# Fitting a minibinder to the Streptobacillus 10 kDa chaperonin

The binder covers a patch of the Streptobacillus 10 kDa chaperonin where strands expose hydrophobic side chains and backbone groups, bordered by loops carrying charged and polar residues. It is a 79-residue minibinder that meets this surface with its third and fourth helices.

Target sequence: MKIKPLGNRILIEKVKVEKRTRTGLILTENIEAENNYAKVLEVSEDVVGKIKRDDTVLVDLSNAMEVRVDGSVKYILDIKDVYAVIGGSNE

Starting binder: PSEEEEIRRLAEAFLDGTLTEEGRRRTRELLRRRAGRRRPSLAERILRFAYNIRMAGDGPPEVARQFRRRARENLREEQ

Co-folded model of the target and the binder:
Amino acid sequence: MKIKPLGNRILIEKVKVEKRTRTGLILTENIEAENNYAKVLEVSEDVVGKIKRDDTVLVDLSNAMEVRVDGSVKYILDIKDVYAVIGGSNE
Amino acid sequence: PSEEEEIRRLAEAFLDGTLTEEGRRRTRELLRRRAGRRRPSLAERILRFAYNIRMAGDGPPEVARQFRRRARENLREEQ
């Protein structure tokens, strides 16, 4: 089932980031970095601007609504909590 | 109200690149003391987020530039 956000909101999921060293040790700072980047899954029709499906975005999740869809955790958040768009604007 | 105004001034100084070392120390003190508050102001959320991404330190300069520009816009629109 697909969720379509309404208002000035988007649907995202966290990006998996490989931050392992060659020895397999987990860097302590990886937890913080994982919480800041997400892939855009859906964009409300009311959103004006450059945020598009499949963009990677820098986000503040502190006010995001957590939802569970299709066995995974996703987030709905206001575009004011999106602070950067990474790599998606070329197209 | 004095703490909230101070937080806003610290946020603006951070975004303008004029935050002093004393300002950074004061920011950490305020954020630590105010941890867990419900519904922090936009300025406080910006400061807290900025300190988190600065500690991650891995983003390209373009990401930091977009962050500062967007955060400034958001603060202005709040008023």
């Amino acid at each position: 089932m697909k969720i379509k956000p309404l208002g000035n909101r988007i649907l995202i999921e966290k990006v998996k980031v490989e931050k392992r060293t060659r020895t397999g040790l987990i860097l302590t700072e990886n937890i913080e970095a994982e919480n800041n980047y997400a892939k855009v899954l859906e964009v409300s029709e009311d959103v004006v601007g450059k945020i598009k499906r499949d963009d990677t975005v820098l986000v503040d999740l502190s006010n995001a609504m957590e939802v569970r869809v299709d066995g995974s955790v996703k987030y709905i958040l206001d575009i004011k909590d999106v602070y950067a768009v990474i790599g998606g604007s070329n197209e | 109200p004095s703490e909230e105004e101070e937080i806003r001034r610290l946020a603006e100084a951070f975004l303008d690149g004029t935050l002093t070392e004393e300002g950074r120390r004061r920011t950490r003190e305020l954020l630590r003391r105010r941890a867990g508050r419900r519904r922090p102001s936009l300025a406080e959320r910006i400061l807290r987020f900025a300190y988190n991404i600065r500690m991650a330190g891995d983003g390209p300069p373009e990401v930091a530039r977009q962050f500062r520009r967007r955060a400034r816009e958001n603060l202005r629109e709040e008023q």

All structures and outcomes here are a model's predictions, plausible but unverified by measurement. Each variant makes one substitution in the running best, the most favorably predicted binder so far.

## The strands and the acidic loop

Q: Binder F67, on helix 4, rests against target Y83. Could you tell me whether F67→R tends to improve or spoil predicted binding?

A: It tends to spoil it badly. The model finds no reliable placement for the binder, probably because a charged side chain replaces ring-against-ring packing poorly.

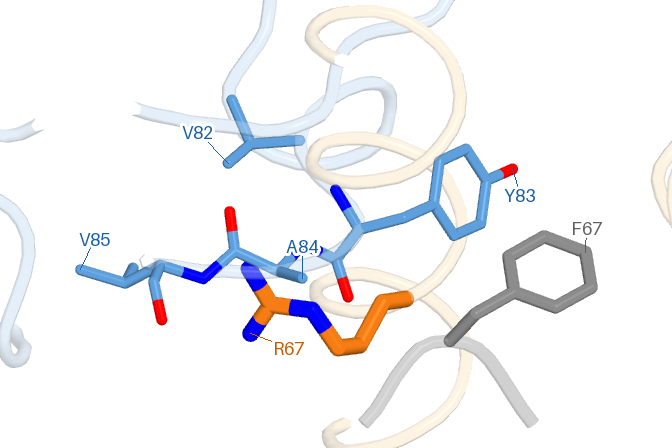
F67→R near target V82, Y83, A84 and V85, with the old side chain gray, the new one orange and target residues blue. Each close-up shows one of several predicted models, with close polar atoms joined by dashes; the text follows the consensus of the predictions, so the two can differ.

Q: Binder R45, on helix 3, forms salt bridges with target D60 and D81. R45→K: keep or toss?

A: Either; predicted binding is about the same, and R45 stays. In a shifted pose, lysine bridges to target D60 and hydrogen-bonds to target S62, while helix 4 gains contacts. Preserving the positive charge seems sufficient.

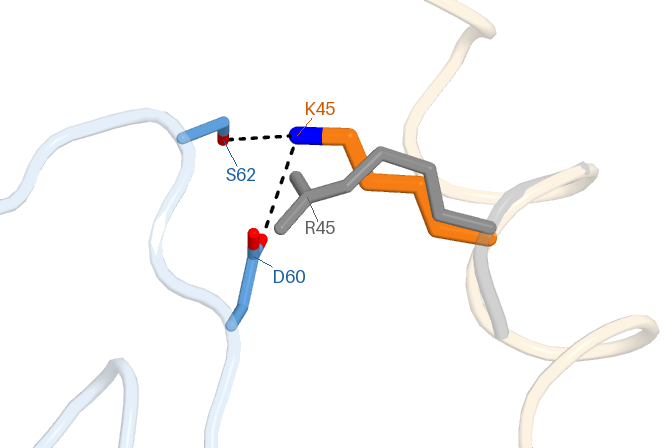
R45→K beside target D60 and S62.

Q: Binder I53, on helix 3, leans on target L58. Is the binder worse after I53→R than the running best?

A: No, it is predicted to bind about as well, and I53 stays. The pose shifts, but arginine still touches target L58, perhaps using its long hydrocarbon stem.

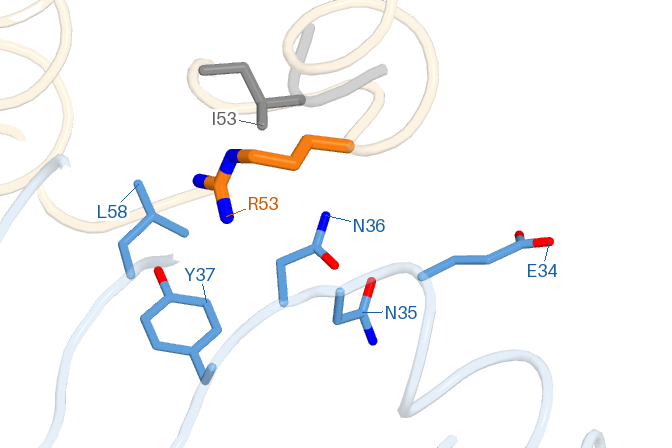
I53→R near target N36, Y37 and L58.

Q: Binder V63, on helix 4, contacts target I86. Which bin takes V63→N: stronger binder, weaker binder or no change?

A: A much weaker binder, by prediction, with no dependable pose. Asparagine's polar amide probably gives up water without finding a partner on the hydrophobic isoleucine.

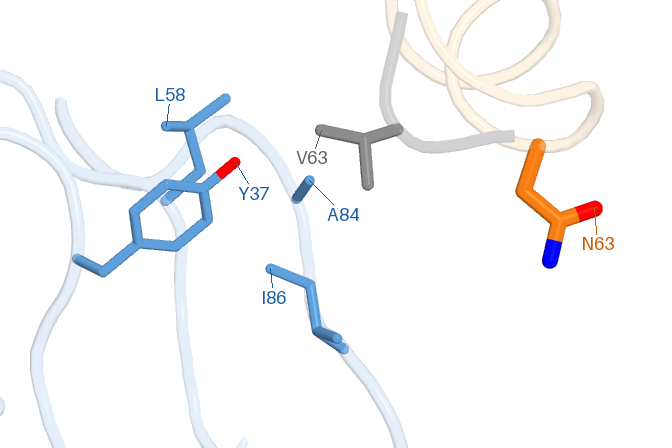
V63→N near target Y37, L58, A84 and I86.

Q: Binder R45 still pairs with target D60 and D81. Does R45→S compromise binding relative to the running best?

A: Yes, predicted binding suffers severely, and no convincing complex emerges. Serine is short and neutral, so losing the charge pairing is the likely cause.

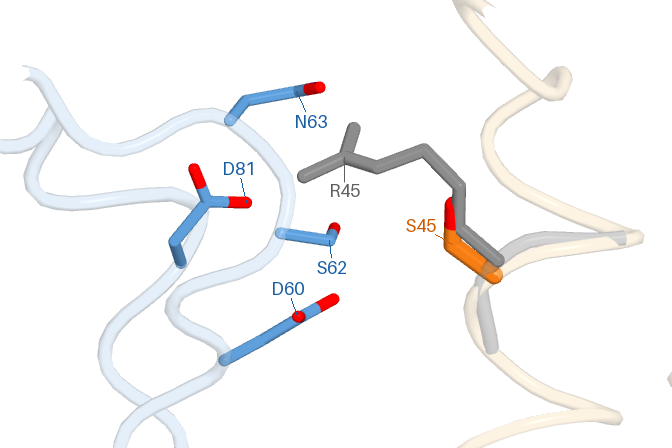
R45→S near target D60, S62, N63 and D81.

## Along helix 3

Q: Binder F49 sits against target N36, L58, V59, D60 and Y83. Would you say F49→Y tends to improve or spoil binding?

A: It tends to improve it in the model, giving a new running best. The pose shifts, and tyrosine touches target N35 and D60 and hydrogen-bonds to the backbone of target V59. Binder F67 gains a backbone hydrogen bond with target Y83, while binder R45 loses its bridge to target D81. The new hydrogen bonds may outweigh that loss.

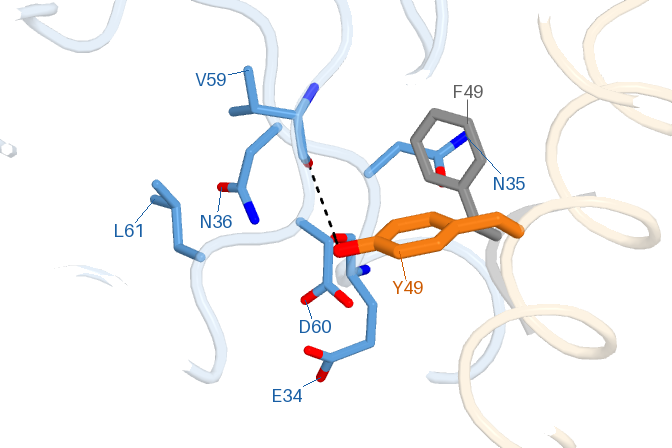
F49→Y near target N35, N36, V59 and D60.

Q: Binder R54 has no lasting contact with the target. R54→F: keep or toss, binding-wise?

A: Keep; predicted binding improves, and F54 joins Y49 in the running best. Phenylalanine makes no lasting contact either, so the contacts leave this gain unexplained.

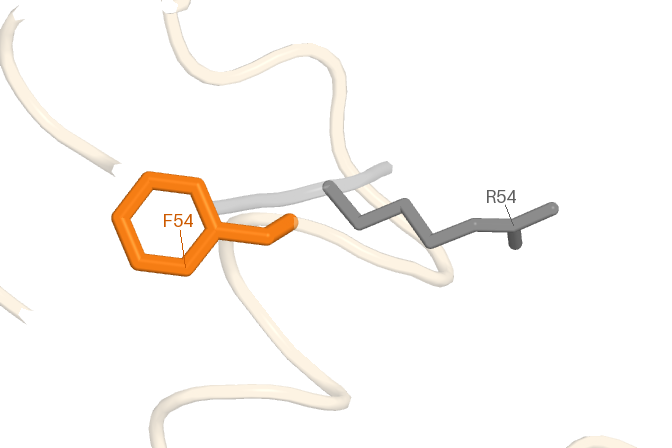
R54→F, with no target residue close enough to draw.

Q: Binder I53 lies against target L58. Does I53→V make a worse binder than the running best?

A: Yes, it is predicted to bind far worse, with no trustworthy pose. Valine is also hydrophobic but one carbon smaller, which suggests that reach matters here.

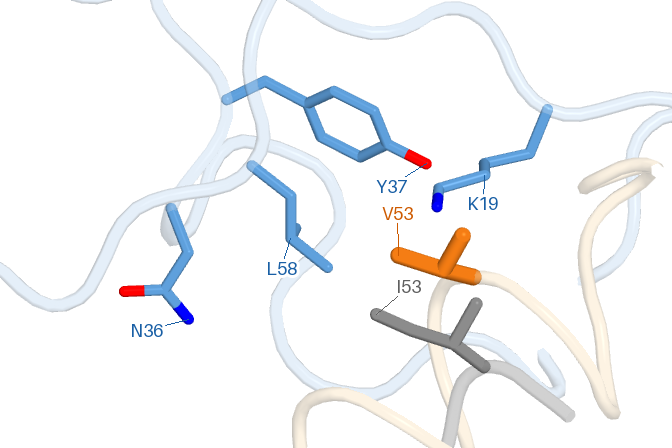
I53→V near target K19, N36, Y37 and L58.

Q: Binder Y49 now touches target N36 and D60, hydrogen-bonding to the latter. Where would you sort Y49→I: stronger, weaker or unchanged?

A: Stronger, as modelled, so the running best now carries I49 and F54. Isoleucine nestles against target L58, D60 and Y83. As the pose shifts, binder I46 meets target Y83, binder I53 meets target A33, and binder F54 reaches target L58. The smaller side chain may let the whole helix settle onto the hydrophobic patch.

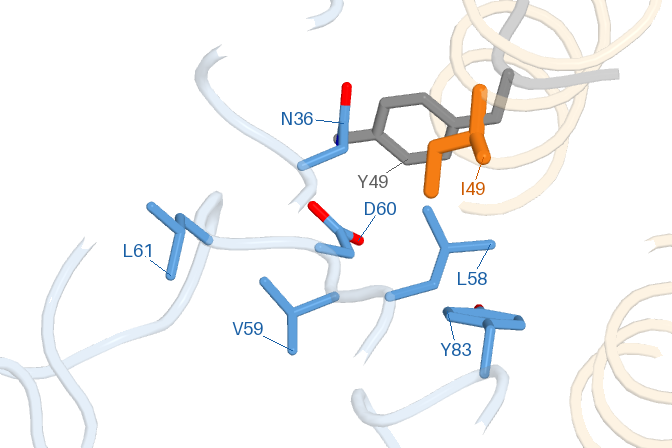
Y49→I among target N36, L58, D60 and Y83.

Q: Binder Y51 only grazes target E29. Does Y51→V compromise binding?

A: Yes, computed binding weakens. Valine makes no steady contact, binder I53 loses target A33, and binder F67 loses its backbone bond to target Y83. The effect may be indirect, since valine is less comfortable in a helix.

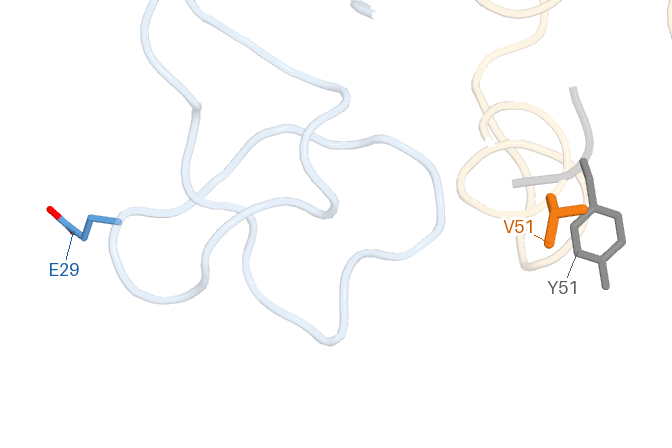
Y51→V near target E29.

## Around target Y83 and D60

Q: Binder A71, on helix 4, tucks against target Y83. Could you let me know whether A71→M tends to improve or spoil binding?

A: It tends to spoil predicted binding greatly, leaving the binder's placement uncertain. Methionine probably needs more room than the target's ring allows.

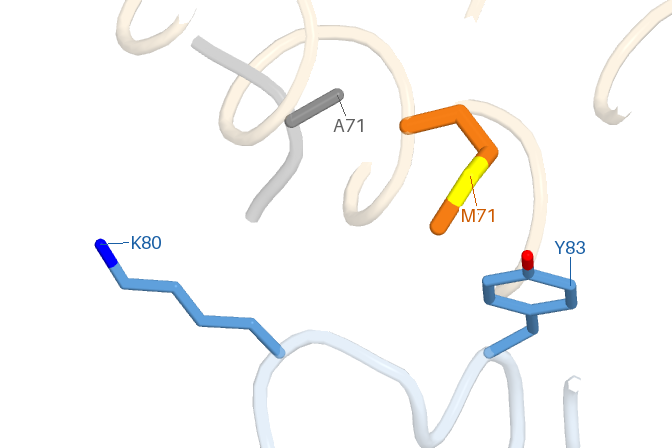
A71→M beside target K80 and Y83.

Q: Binder R45 now lies against target D60 and forms a salt bridge with it. R45→H: keep or toss?

A: Toss; modelled binding worsens sharply. Histidine touches target D60 and S62 without a salt bridge, and binder I49 loses target D60 and Y83. Shorter and mostly neutral, histidine probably cannot anchor the helix as arginine or lysine can.

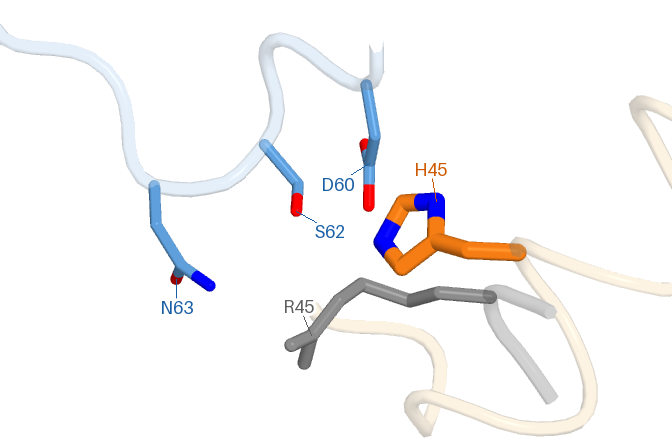
R45→H near target D60, S62 and N63.

Q: Binder R70, on helix 4, hydrogen-bonds to the backbone of target I79 and V82 and rests on target Y83. Is the binder worse after R70→T?

A: No, expected binding is about the same, and R70 stays. Threonine touches target Y83 and hydrogen-bonds to its backbone, while binder F67 loses its own bond there. The new bond may help offset those lost.

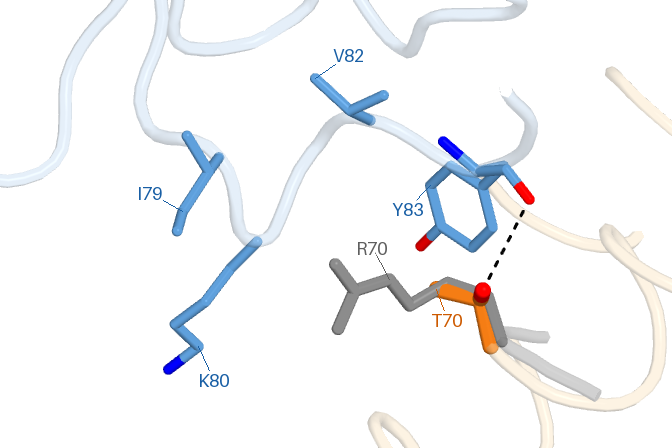
R70→T near target I79, K80, V82 and Y83.

Q: Binder A71 still faces target Y83. Which bin fits A71→I: stronger, weaker or no change?

A: Far weaker, the model predicts, with no settled pose. Branched isoleucine fares like flexible methionine, strengthening the inference that space is tight.

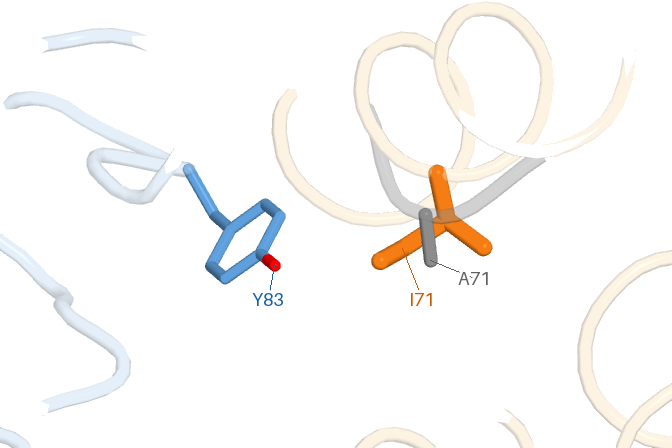
A71→I beside target Y83.

Q: Binder I46, on helix 3, also presses on target Y83. Does I46→R compromise binding relative to the running best?

A: Yes, it greatly compromises predicted binding. Arginine only brushes that tyrosine, binder I53 loses target A33 and N36, and binder F67 loses its backbone bond. Compact hydrophobic packing seems to suit this spot better than a long, charged chain.

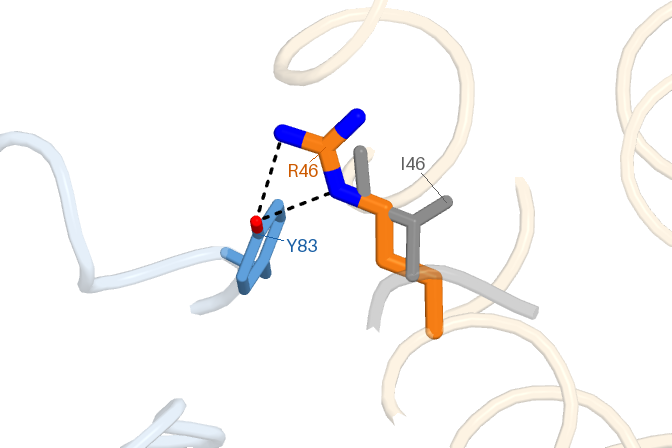
I46→R beside target Y83.

## The flanks of the patch

Q: Binder I53 now contacts target A33, N36, Y37 and L58. Would you expect I53→P to improve or spoil binding?

A: It tends to spoil it in the model. The pose shifts, and proline only skims target Y37 and L58. Short reach and helix distortion are plausible causes, though the contacts do not explain why valine costs more in the earlier binder.

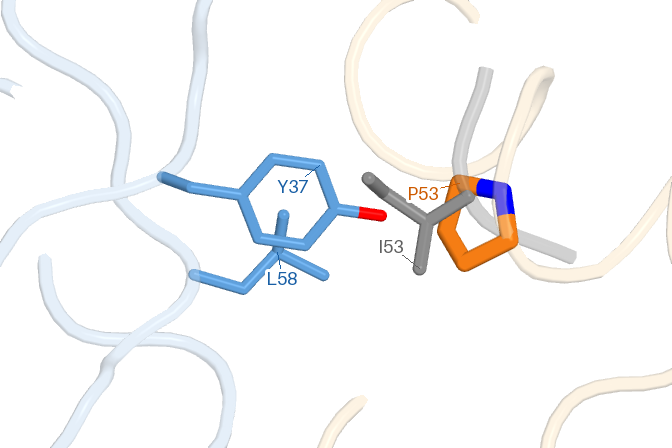
I53→P near target Y37 and L58.

Q: Binder R45 holds its salt bridge with target D60. R45→E: keep or toss?

A: Toss; predicted binding falls steeply, and no reliable arrangement appears. Glutamate probably repels the aspartate, consistent with a need for positive charge here.

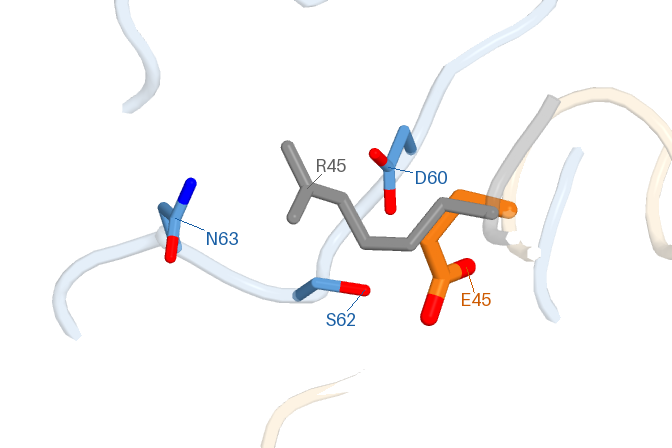
R45→E near target D60, S62 and N63.

Q: Binder N74, on helix 4, hydrogen-bonds to target Y83 and the backbone of target K80. Is the binder worse after N74→F?

A: Yes, it is predicted to bind much worse. Phenylalanine touches both residues but makes neither hydrogen bond, and binder F67 loses its backbone bond too. Extra packing apparently cannot replace these polar links.

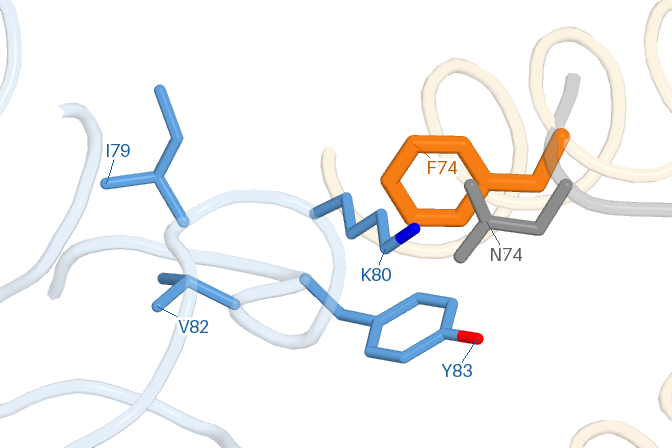
N74→F near target I79, K80, V82 and Y83.

## The whole interface

The overall best design carries F49→I and R54→F. It is predicted to bind far better than the start, with a confidently modelled interface.

Final binder: PSEEEEIRRLAEAFLDGTLTEEGRRRTRELLRRRAGRRRPSLAERILRIAYNIFMAGDGPPEVARQFRRRARENLREEQ

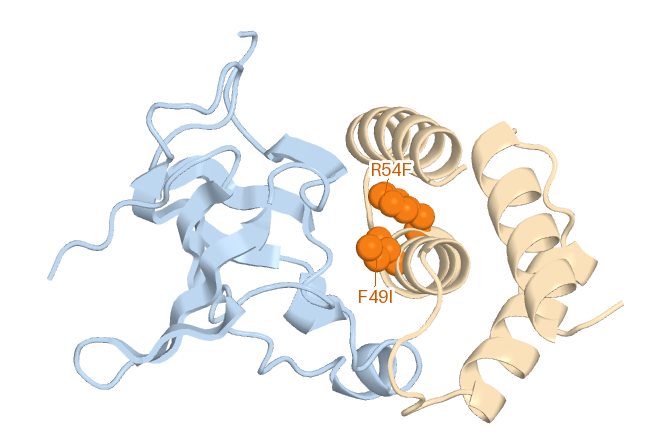
The final complex, with the target pale blue, the binder pale orange and side chains that differ from the start as orange spheres.

On binder helix 3, the predictions favor a hydrophobic face of I46, I49, I53 and F54 over target L58 and Y83. Position 49 does best with isoleucine among the residues tried, while position 53 seems to need reach, from isoleucine or arginine. Position 45 calls for a long, positive side chain, arginine or lysine, facing target D60.

On binder helix 4, they favor hydrophobic V63 against target I86, with aromatic F67 and small A71 against target Y83. Binder Q66, R70 and N74 hydrogen-bond to the target's backbone; threonine serves about as well at 70, and substitutions at 66 are untested.

The predictions favor avoiding neutral or acidic residues at binder position 45, polar or charged ones at 46, 63 and 67, valine at 51, short side chains at 53, bulk at 71 and loss of hydrogen bonding at 74.